The target was a DUF1508 domain-containing protein from Micromonosporaceae.

Target sequence: MIRFEARQDGSGRWRLVSRTRAGADVLAHEAGTPDLLPWRQAVEWLRRGGGEVEVVGTPVEHFHWVLHAADGTVVAESPAVHRDPAVCRIAFTNAERAARTVFGGLREPQASGGRLTRHPARLS

Starting antibody Fv, numbered sequentially along its heavy (H:) and light (L:) chains: VH: QVQLQESGPGLVAPSQSLSITCTVSGFSLTYINVNWVRQPPGKGLEWLGMIQFDGNPRYNSALKSRLSISKDNSKSQVFLKMNSLHTDDTARYYCARLYHRALDYWGQGTTVTVSS VL: DIVLTQSPASLSASVGETVTITCRASGNVKNKLAWYQQKQGKSPQLLVYYASRLEDGVPSRFSGSGSGTQYSLKINSLQPDDFGSYYCQHNDGSSATFGGGTKLEIK

Predicted complex (target, then binder):
Amino acid sequence: MIRFEARQDGSGRWRLVSRTRAGADVLAHEAGTPDLLPWRQAVEWLRRGGGEVEVVGTPVEHFHWVLHAADGTVVAESPAVHRDPAVCRIAFTNAERAARTVFGGLREPQASGGRLTRHPARLS
Amino acid sequence: QVQLQESGPGLVAPSQSLSITCTVSGFSLTYINVNWVRQPPGKGLEWLGMIQFDGNPRYNSALKSRLSISKDNSKSQVFLKMNSLHTDDTARYYCARLYHRALDYWGQGTTVTVSS
Amino acid sequence: DIVLTQSPASLSASVGETVTITCRASGNVKNKLAWYQQKQGKSPQLLVYYASRLEDGVPSRFSGSGSGTQYSLKINSLQPDDFGSYYCQHNDGSSATFGGGTKLEIK
Repeated sequence: MIRFEARQDGSGRWRLVSRTRAGADVLAHEAGTPDLLPWRQAVEWLRRGGGEVEVVGTPVEHFHWVLHAADGTVVAESPAVHRDPAVCRIAFTNAERAARTVFGGLREPQASGGRLTRHPARLS
Repeated sequence: QVQLQESGPGLVAPSQSLSITCTVSGFSLTYINVNWVRQPPGKGLEWLGMIQFDGNPRYNSALKSRLSISKDNSKSQVFLKMNSLHTDDTARYYCARLYHRALDYWGQGTTVTVSS
Repeated sequence: DIVLTQSPASLSASVGETVTITCRASGNVKNKLAWYQQKQGKSPQLLVYYASRLEDGVPSRFSGSGSGTQYSLKINSLQPDDFGSYYCQHNDGSSATFGGGTKLEIK
């Protein structure tokens, strides 16, 4: 099950989490930069696309992706958990789909606009 | 742990060629670009070029005609060659790795003096 | 080619002061801008990447900001250890350039 968790203190910290048999996997989280975008704006880049994804890493340091807005602003990242750059790119595609599931639904309504998650929580 | 170390000739005569080797450890050159940067005494940093992870070299356009950058992935070594040296090429030469569009680890540098 | 113009070229300030160094790009660098500190006789050290992200281990009194063609490095509450030279750099993975540098002297 996909869950969205965001701090309610206005910090802009958030994460998109998938439950698996082994526990919870973080699919995406806020950028590691100060002066974060409001999480709703950041998540829209995952949901609608139009940004640039950068895969960074080595097998030892692991790979993570960094999502840049059109103007270059970092809007989202993944944890560095992937040992292969191709797997990391697939993980980005899965994070995009998860964002659409949480905020746009699998079955649309595309006309309804973005929805806030019903279960915001602290990042753990 | 990530380390880079430069090894160069020290003293070179004008009109000759400079060759510097950067030996890296803690990461694979097949995933990471390595950059070359120099600094003349008392002056600022100048980007010379890079070798990209796929083996494609890139060069500072002002120096391109004199530069050659290559690597040997199996030896974890990157090579800088500069031809037709002038005394103005006297500098400390660094290699540094590119990570997140920035140079996060640098070698200690090697000084090359171009003098007759 | 991108040209980075740093200002000021040199700067004197007292311990405890706040200083700002600027870097202007000749074209939009899309936040692919880094800041480095270099102490006398040492290699440069990365401070900031992606325009505003602090490298691990860098004190929080350093901060980067900006977008497009205008970028800044701010140092709050200067310490004696902050003496040295500062450089901005644009690097897009295919080409790079450095600013001319700023020498920071502590009064």

All structures and binding outcomes described here were predicted from modelled interfaces, and none was measured.

The first mutant combined L:N31E, L:Y50D and L:R53Y, which the model indicated greatly weakened the interface relative to the starting design. Originally, L:N31 in CDR-L1 had rested against target G72. In CDR-L2, L:Y50 had hydrogen-bonded to target E54 and packed against V66, H68 and V74, while L:R53 had formed a salt bridge with target E77 and lain along G32 and T33. The mutant could not be placed reliably. Adding two carboxylates and removing a positive charge plausibly suited this acidic surface poorly, although no single mutation could be blamed.

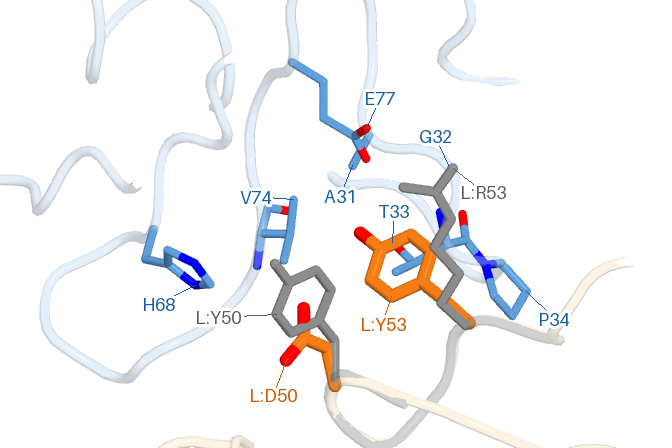
L:Y50D and L:R53Y are overlaid on the earlier pose near target G32, T33, H68, V74 and E77, with old side chains in gray, new ones in orange and target residues in blue. The close-ups each come from a single predicted structure, whose polar contacts are dashed; the description keeps to bonds found in a majority of the models.

With L:Y50L alone, the predicted association deteriorated sharply from that of the running best, still the starting design. No dependable binding mode emerged. Leucine remained hydrophobic, but it offered neither a hydroxyl for target E54 nor a flat ring to cover V66, H68 and V74, and either loss may have mattered.

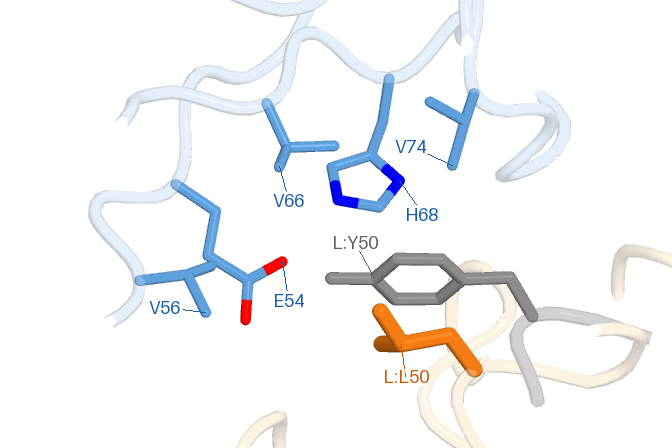
L:Y50L is shown with target E54, V66, H68 and V74.

The sequence containing H:Y31W was predicted to bind far more loosely. The CDR-H1 tyrosine had packed against target T58, P59, F63 and P85, whereas the tryptophan mutant had no well-defined pose. Aromatic rings generally stack well on proline and phenylalanine, so the result suggested that this site also depended on the particular shape of tyrosine, or on its hydroxyl.

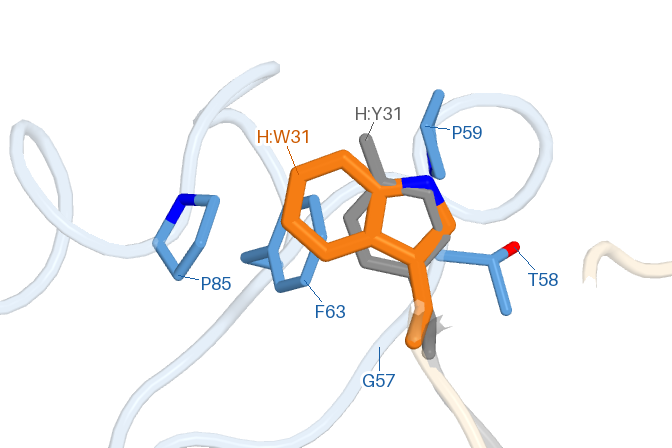
H:Y31W is shown with target T58, P59, F63 and P85.

According to the model, H:R97N weakened the interface severely. This CDR-H3 arginine had formed a salt bridge with target E61, and without it the complex could not be modelled with confidence. Asparagine, being shorter and neutral, probably could not replace that ion pair.

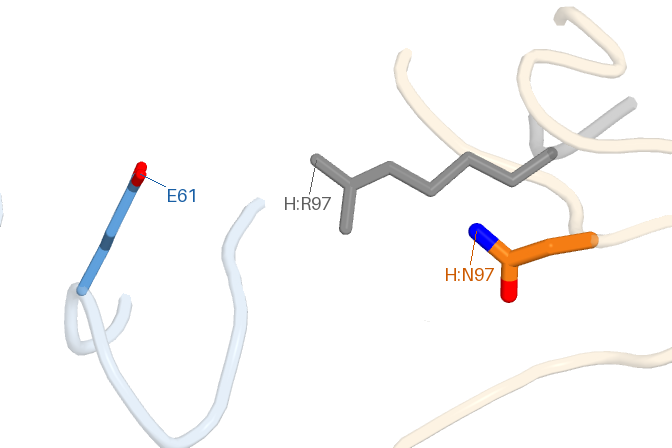
H:R97N is shown with target E61.

With L:R53K, the modelled association appeared to decline. Lysine preserved the salt bridge with target E77 and the packing against G32 and T33, but elsewhere H:Y31 lost contact with target P85 and H:Y99 with target E61. The exchange of a broad guanidinium group for a compact amine may have shifted the whole Fv a little, although the local contacts did not reveal how.

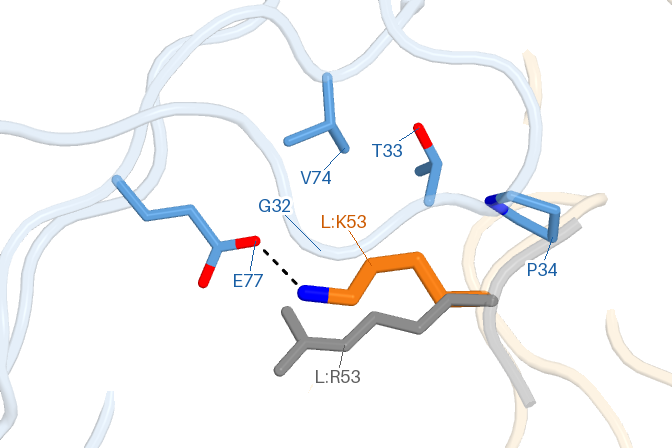
L:R53K is shown with target G32, T33 and E77.

The sequence containing L:R53N was expected to bind much more loosely than the running best. It yielded no trustworthy pose, and its side chain lacked both the charge that had paired with target E77 and the length that had run along G32 and T33. Together with the milder decline for lysine, this implied that a long cationic residue was important here and that arginine fitted best.

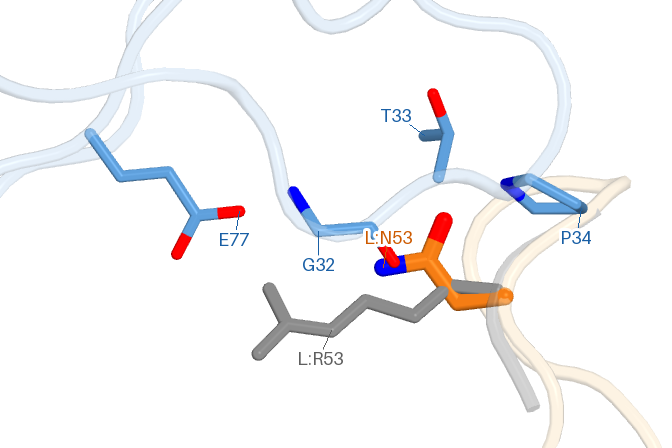
L:R53N is shown with target G32, T33 and E77.

The model indicated that L:Y50F greatly weakened the interface. Phenylalanine retained a ring that could in principle pack against target V66, H68 and V74, yet no reliable complex was obtained. Because only the hydroxyl had been removed, the hydrogen bond to target E54 was the likeliest missing element, a reading consistent with the leucine result.

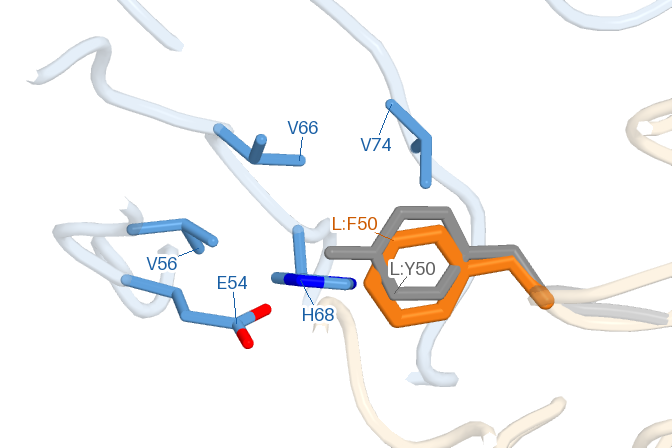
L:Y50F is overlaid on the earlier pose beside target E54, V66, H68 and V74.

With H:H100V, the computed association fell off steeply. The CDR-H3 histidine had packed against target V56 and H64 and had also hydrogen-bonded to H64. The position of the valine mutant was uncertain. A short, nonpolar side chain might have suited target V56, but it could not supply the hydrogen bond, suggesting that this site required polarity as well as packing.

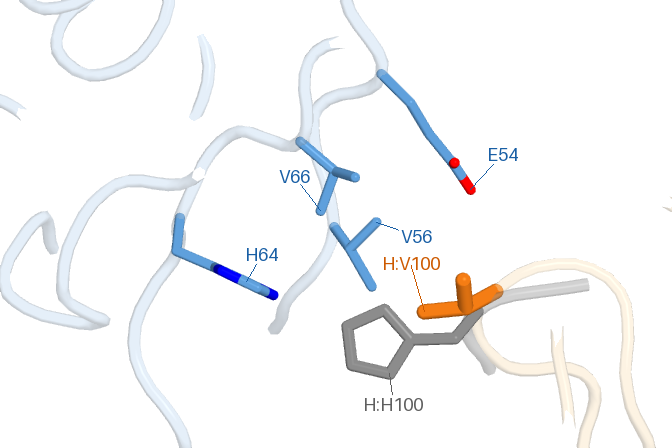
H:H100V is overlaid on the earlier pose beside target V56 and H64.

The sequence containing H:F27R was predicted to bind far less tightly. The phenylalanine had only grazed target T58, so direct contacts did not explain the size of the change or the absence of a credible pose. An aromatic residue at this position often supports the fold of CDR-H1, and a charged replacement may have disturbed the loop that presented H:Y31.

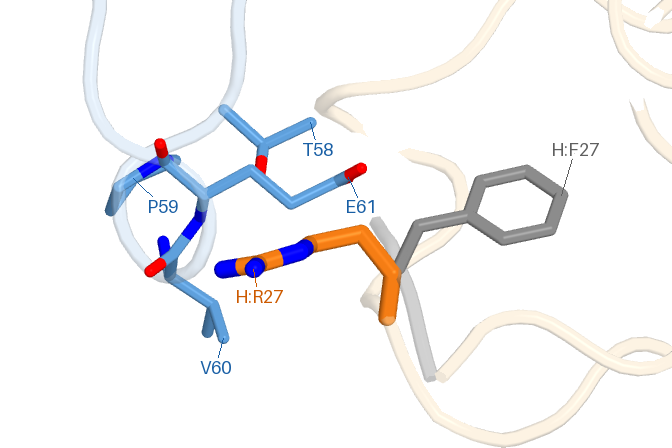
H:F27R is overlaid on the earlier pose near target T58, P59, V60 and E61.

In the model, H:Y31F, H:I32V and H:Y99Q together weakened the interface substantially. H:Y31 had occupied the patch around target P59 and F63, H:I32 had touched target T58, and H:Y99 in CDR-H3 had lain across target V56, G57 and E61. The mutant lost a hydroxyl, a methylene group and an aromatic side chain, respectively, and could not be docked convincingly. Poorer packing along this stretch was a reasonable explanation, but the individual contributions were unresolved.

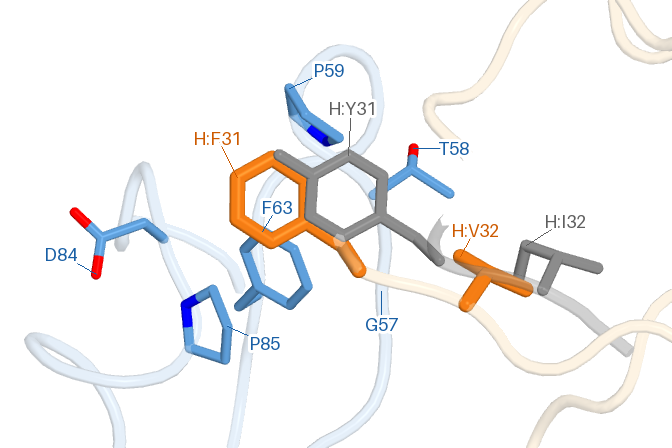
H:Y31F and H:I32V are shown with target T58, P59, F63 and P85.

With H:Y99W, L:K30Y and L:R53Y, the predicted association deteriorated markedly. These mutations enlarged the ring that had covered target V56, G57 and E61, replaced the lysine that had rested on target D71, and removed the partner of target E77. No firm pose was found. The sensitivity already seen at L:R53 could have accounted for the result, so it said little about the other two mutations.

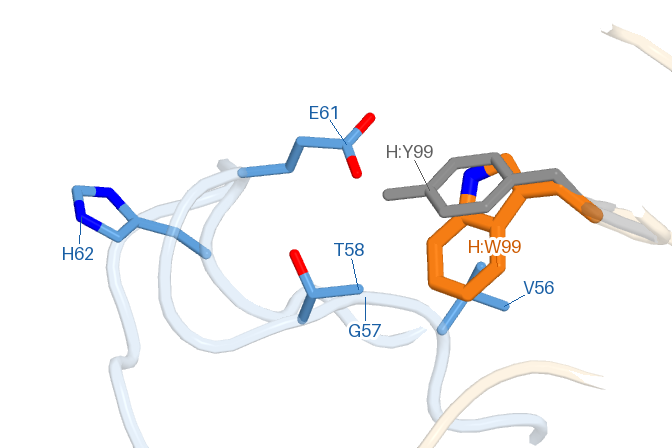
H:Y99W is overlaid on the earlier pose beside target V56, G57 and E61.

The sequence containing only H:Y99S was expected to bind much more weakly. Serine was presumably too small to span target V56, G57 and E61, and the model settled on no clear arrangement. A glycine leaves the target backbone exposed to a flat ring, which may explain why tyrosine suited this site. The starting design remained the running best.

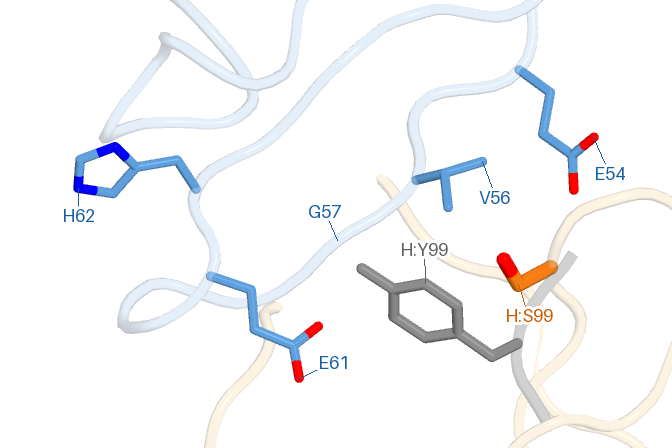
H:Y99S is shown with target V56, G57 and E61.

The model indicated that L:K32R strengthened the interface, and this mutant became the running best. Both lysine and arginine at this CDR-L1 position formed a salt bridge with target E52, so the gain involved no new partner. Arginine can engage a carboxylate through two nitrogens at once, which may have improved the geometry of the existing pair.

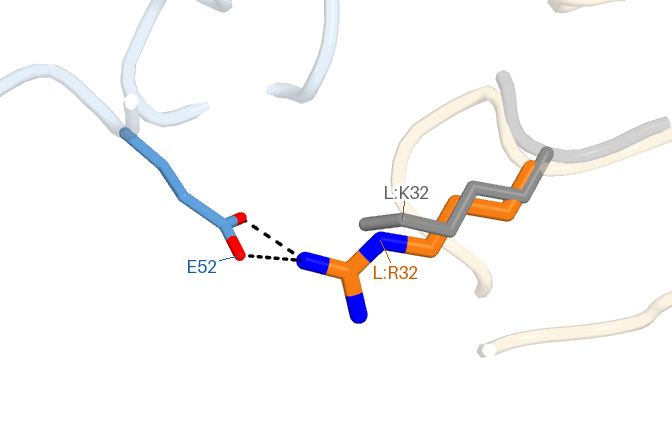
L:K32R is shown with target E52.

With H:F53I, H:R58K and L:S52N added to that design, the predicted association improved, and all three were carried forward. Neither CDR-H2 position made sustained contact with the target before or after mutation. In CDR-L2, L:S52 had only brushed target T33 and P34, whereas asparagine packed against T33. Its greater size may have helped it reach this loop, but indirect effects of the heavy-chain mutations could not be excluded.

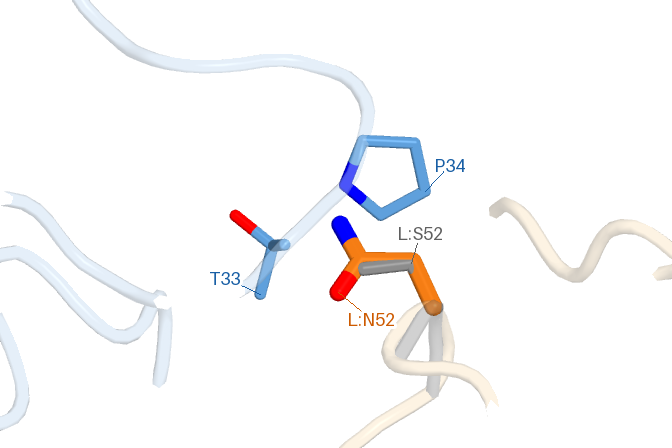
L:S52N is shown with target T33 and P34.

The sequence that also contained L:N31K was predicted to bind more tightly still and became the running best. Lysine kept the packing against target G72 and added a hydrogen bond to T73. Its longer reach probably allowed that bond, and its positive charge may have suited a loop bearing target D71. This was also consistent with the poor outcome of the first mutant, which had placed glutamate here alongside other changes.

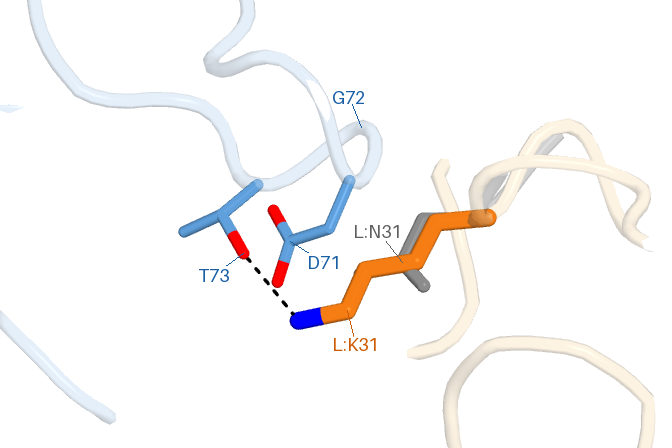
L:N31K is shown with target D71, G72 and T73.

According to the model, H:Y31L, L:Y50N and L:N52L together greatly weakened the interface, and they were not retained. In the running best, H:Y31 had packed against target T58, P59, F63 and P85, L:Y50 had engaged target E54, V66, H68 and V74, and L:N52 had by then come to rest on target P34. The mutant had no reliable binding mode. Losing two tyrosines already found to be sensitive was a sufficient explanation, leaving the effect of L:N52L unknown.

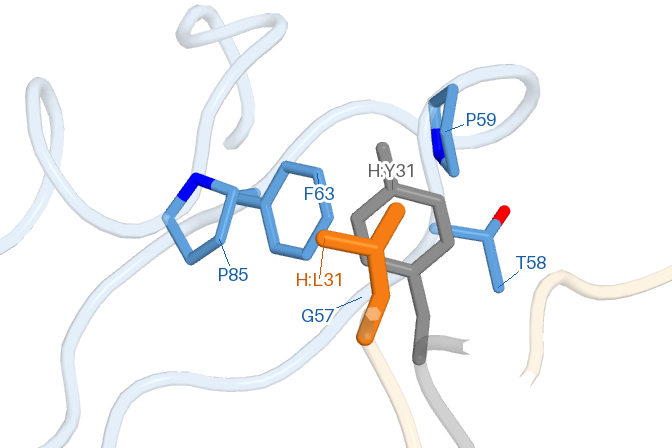
H:Y31L is shown with target T58, P59, F63 and P85.

The best design overall therefore carried H:F53I, H:R58K, L:N31K, L:K32R and L:S52N. It had a confidently modelled interface and was predicted to bind far better than the starting design.

Final sequence: VH: QVQLQESGPGLVAPSQSLSITCTVSGFSLTYINVNWVRQPPGKGLEWLGMIQIDGNPKYNSALKSRLSISKDNSKSQVFLKMNSLHTDDTARYYCARLYHRALDYWGQGTTVTVSS VL: DIVLTQSPASLSASVGETVTITCRASGNVKKRLAWYQQKQGKSPQLLVYYANRLEDGVPSRFSGSGSGTQYSLKINSLQPDDFGSYYCQHNDGSSATFGGGTKLEIK

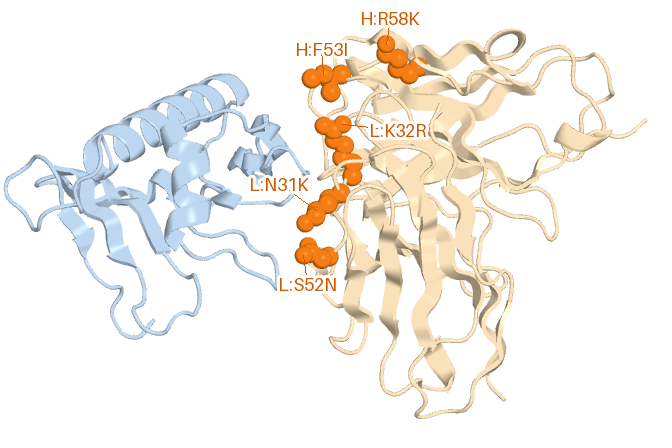
The final complex is shown with the target in pale blue, the binder in pale orange and the side chains that differ from the start as orange spheres.

Taken together, the predictions favored long, positively charged side chains opposite the target's glutamates. In the final model, H:R97 paired with target E61, L:R32 with E52, and L:R53 with E77 while also hydrogen-bonding to the backbone of G32. H:R101, which was never varied, paired with both target E52 and E54. Arginine outperformed lysine at both positions where they were compared individually. Among these ion pairs, the predictions favored rings: tyrosine at H:31 against target P59 and F63, tyrosine at H:99 across V56 and G57, tyrosine at L:50 with its hydroxyl on E54, and histidine at H:100 bonded to H64.

At the margins, the models favored lysine at L:31 to reach target T73 and, less certainly, asparagine at L:52 beside T33 and P34. They argued against neutralizing H:R97 or L:R53, placing a charge at H:F27, or replacing the contacting tyrosines and histidine, even with close relatives of tyrosine. The predicted gains came from keeping those residues in place and refining the positions around them.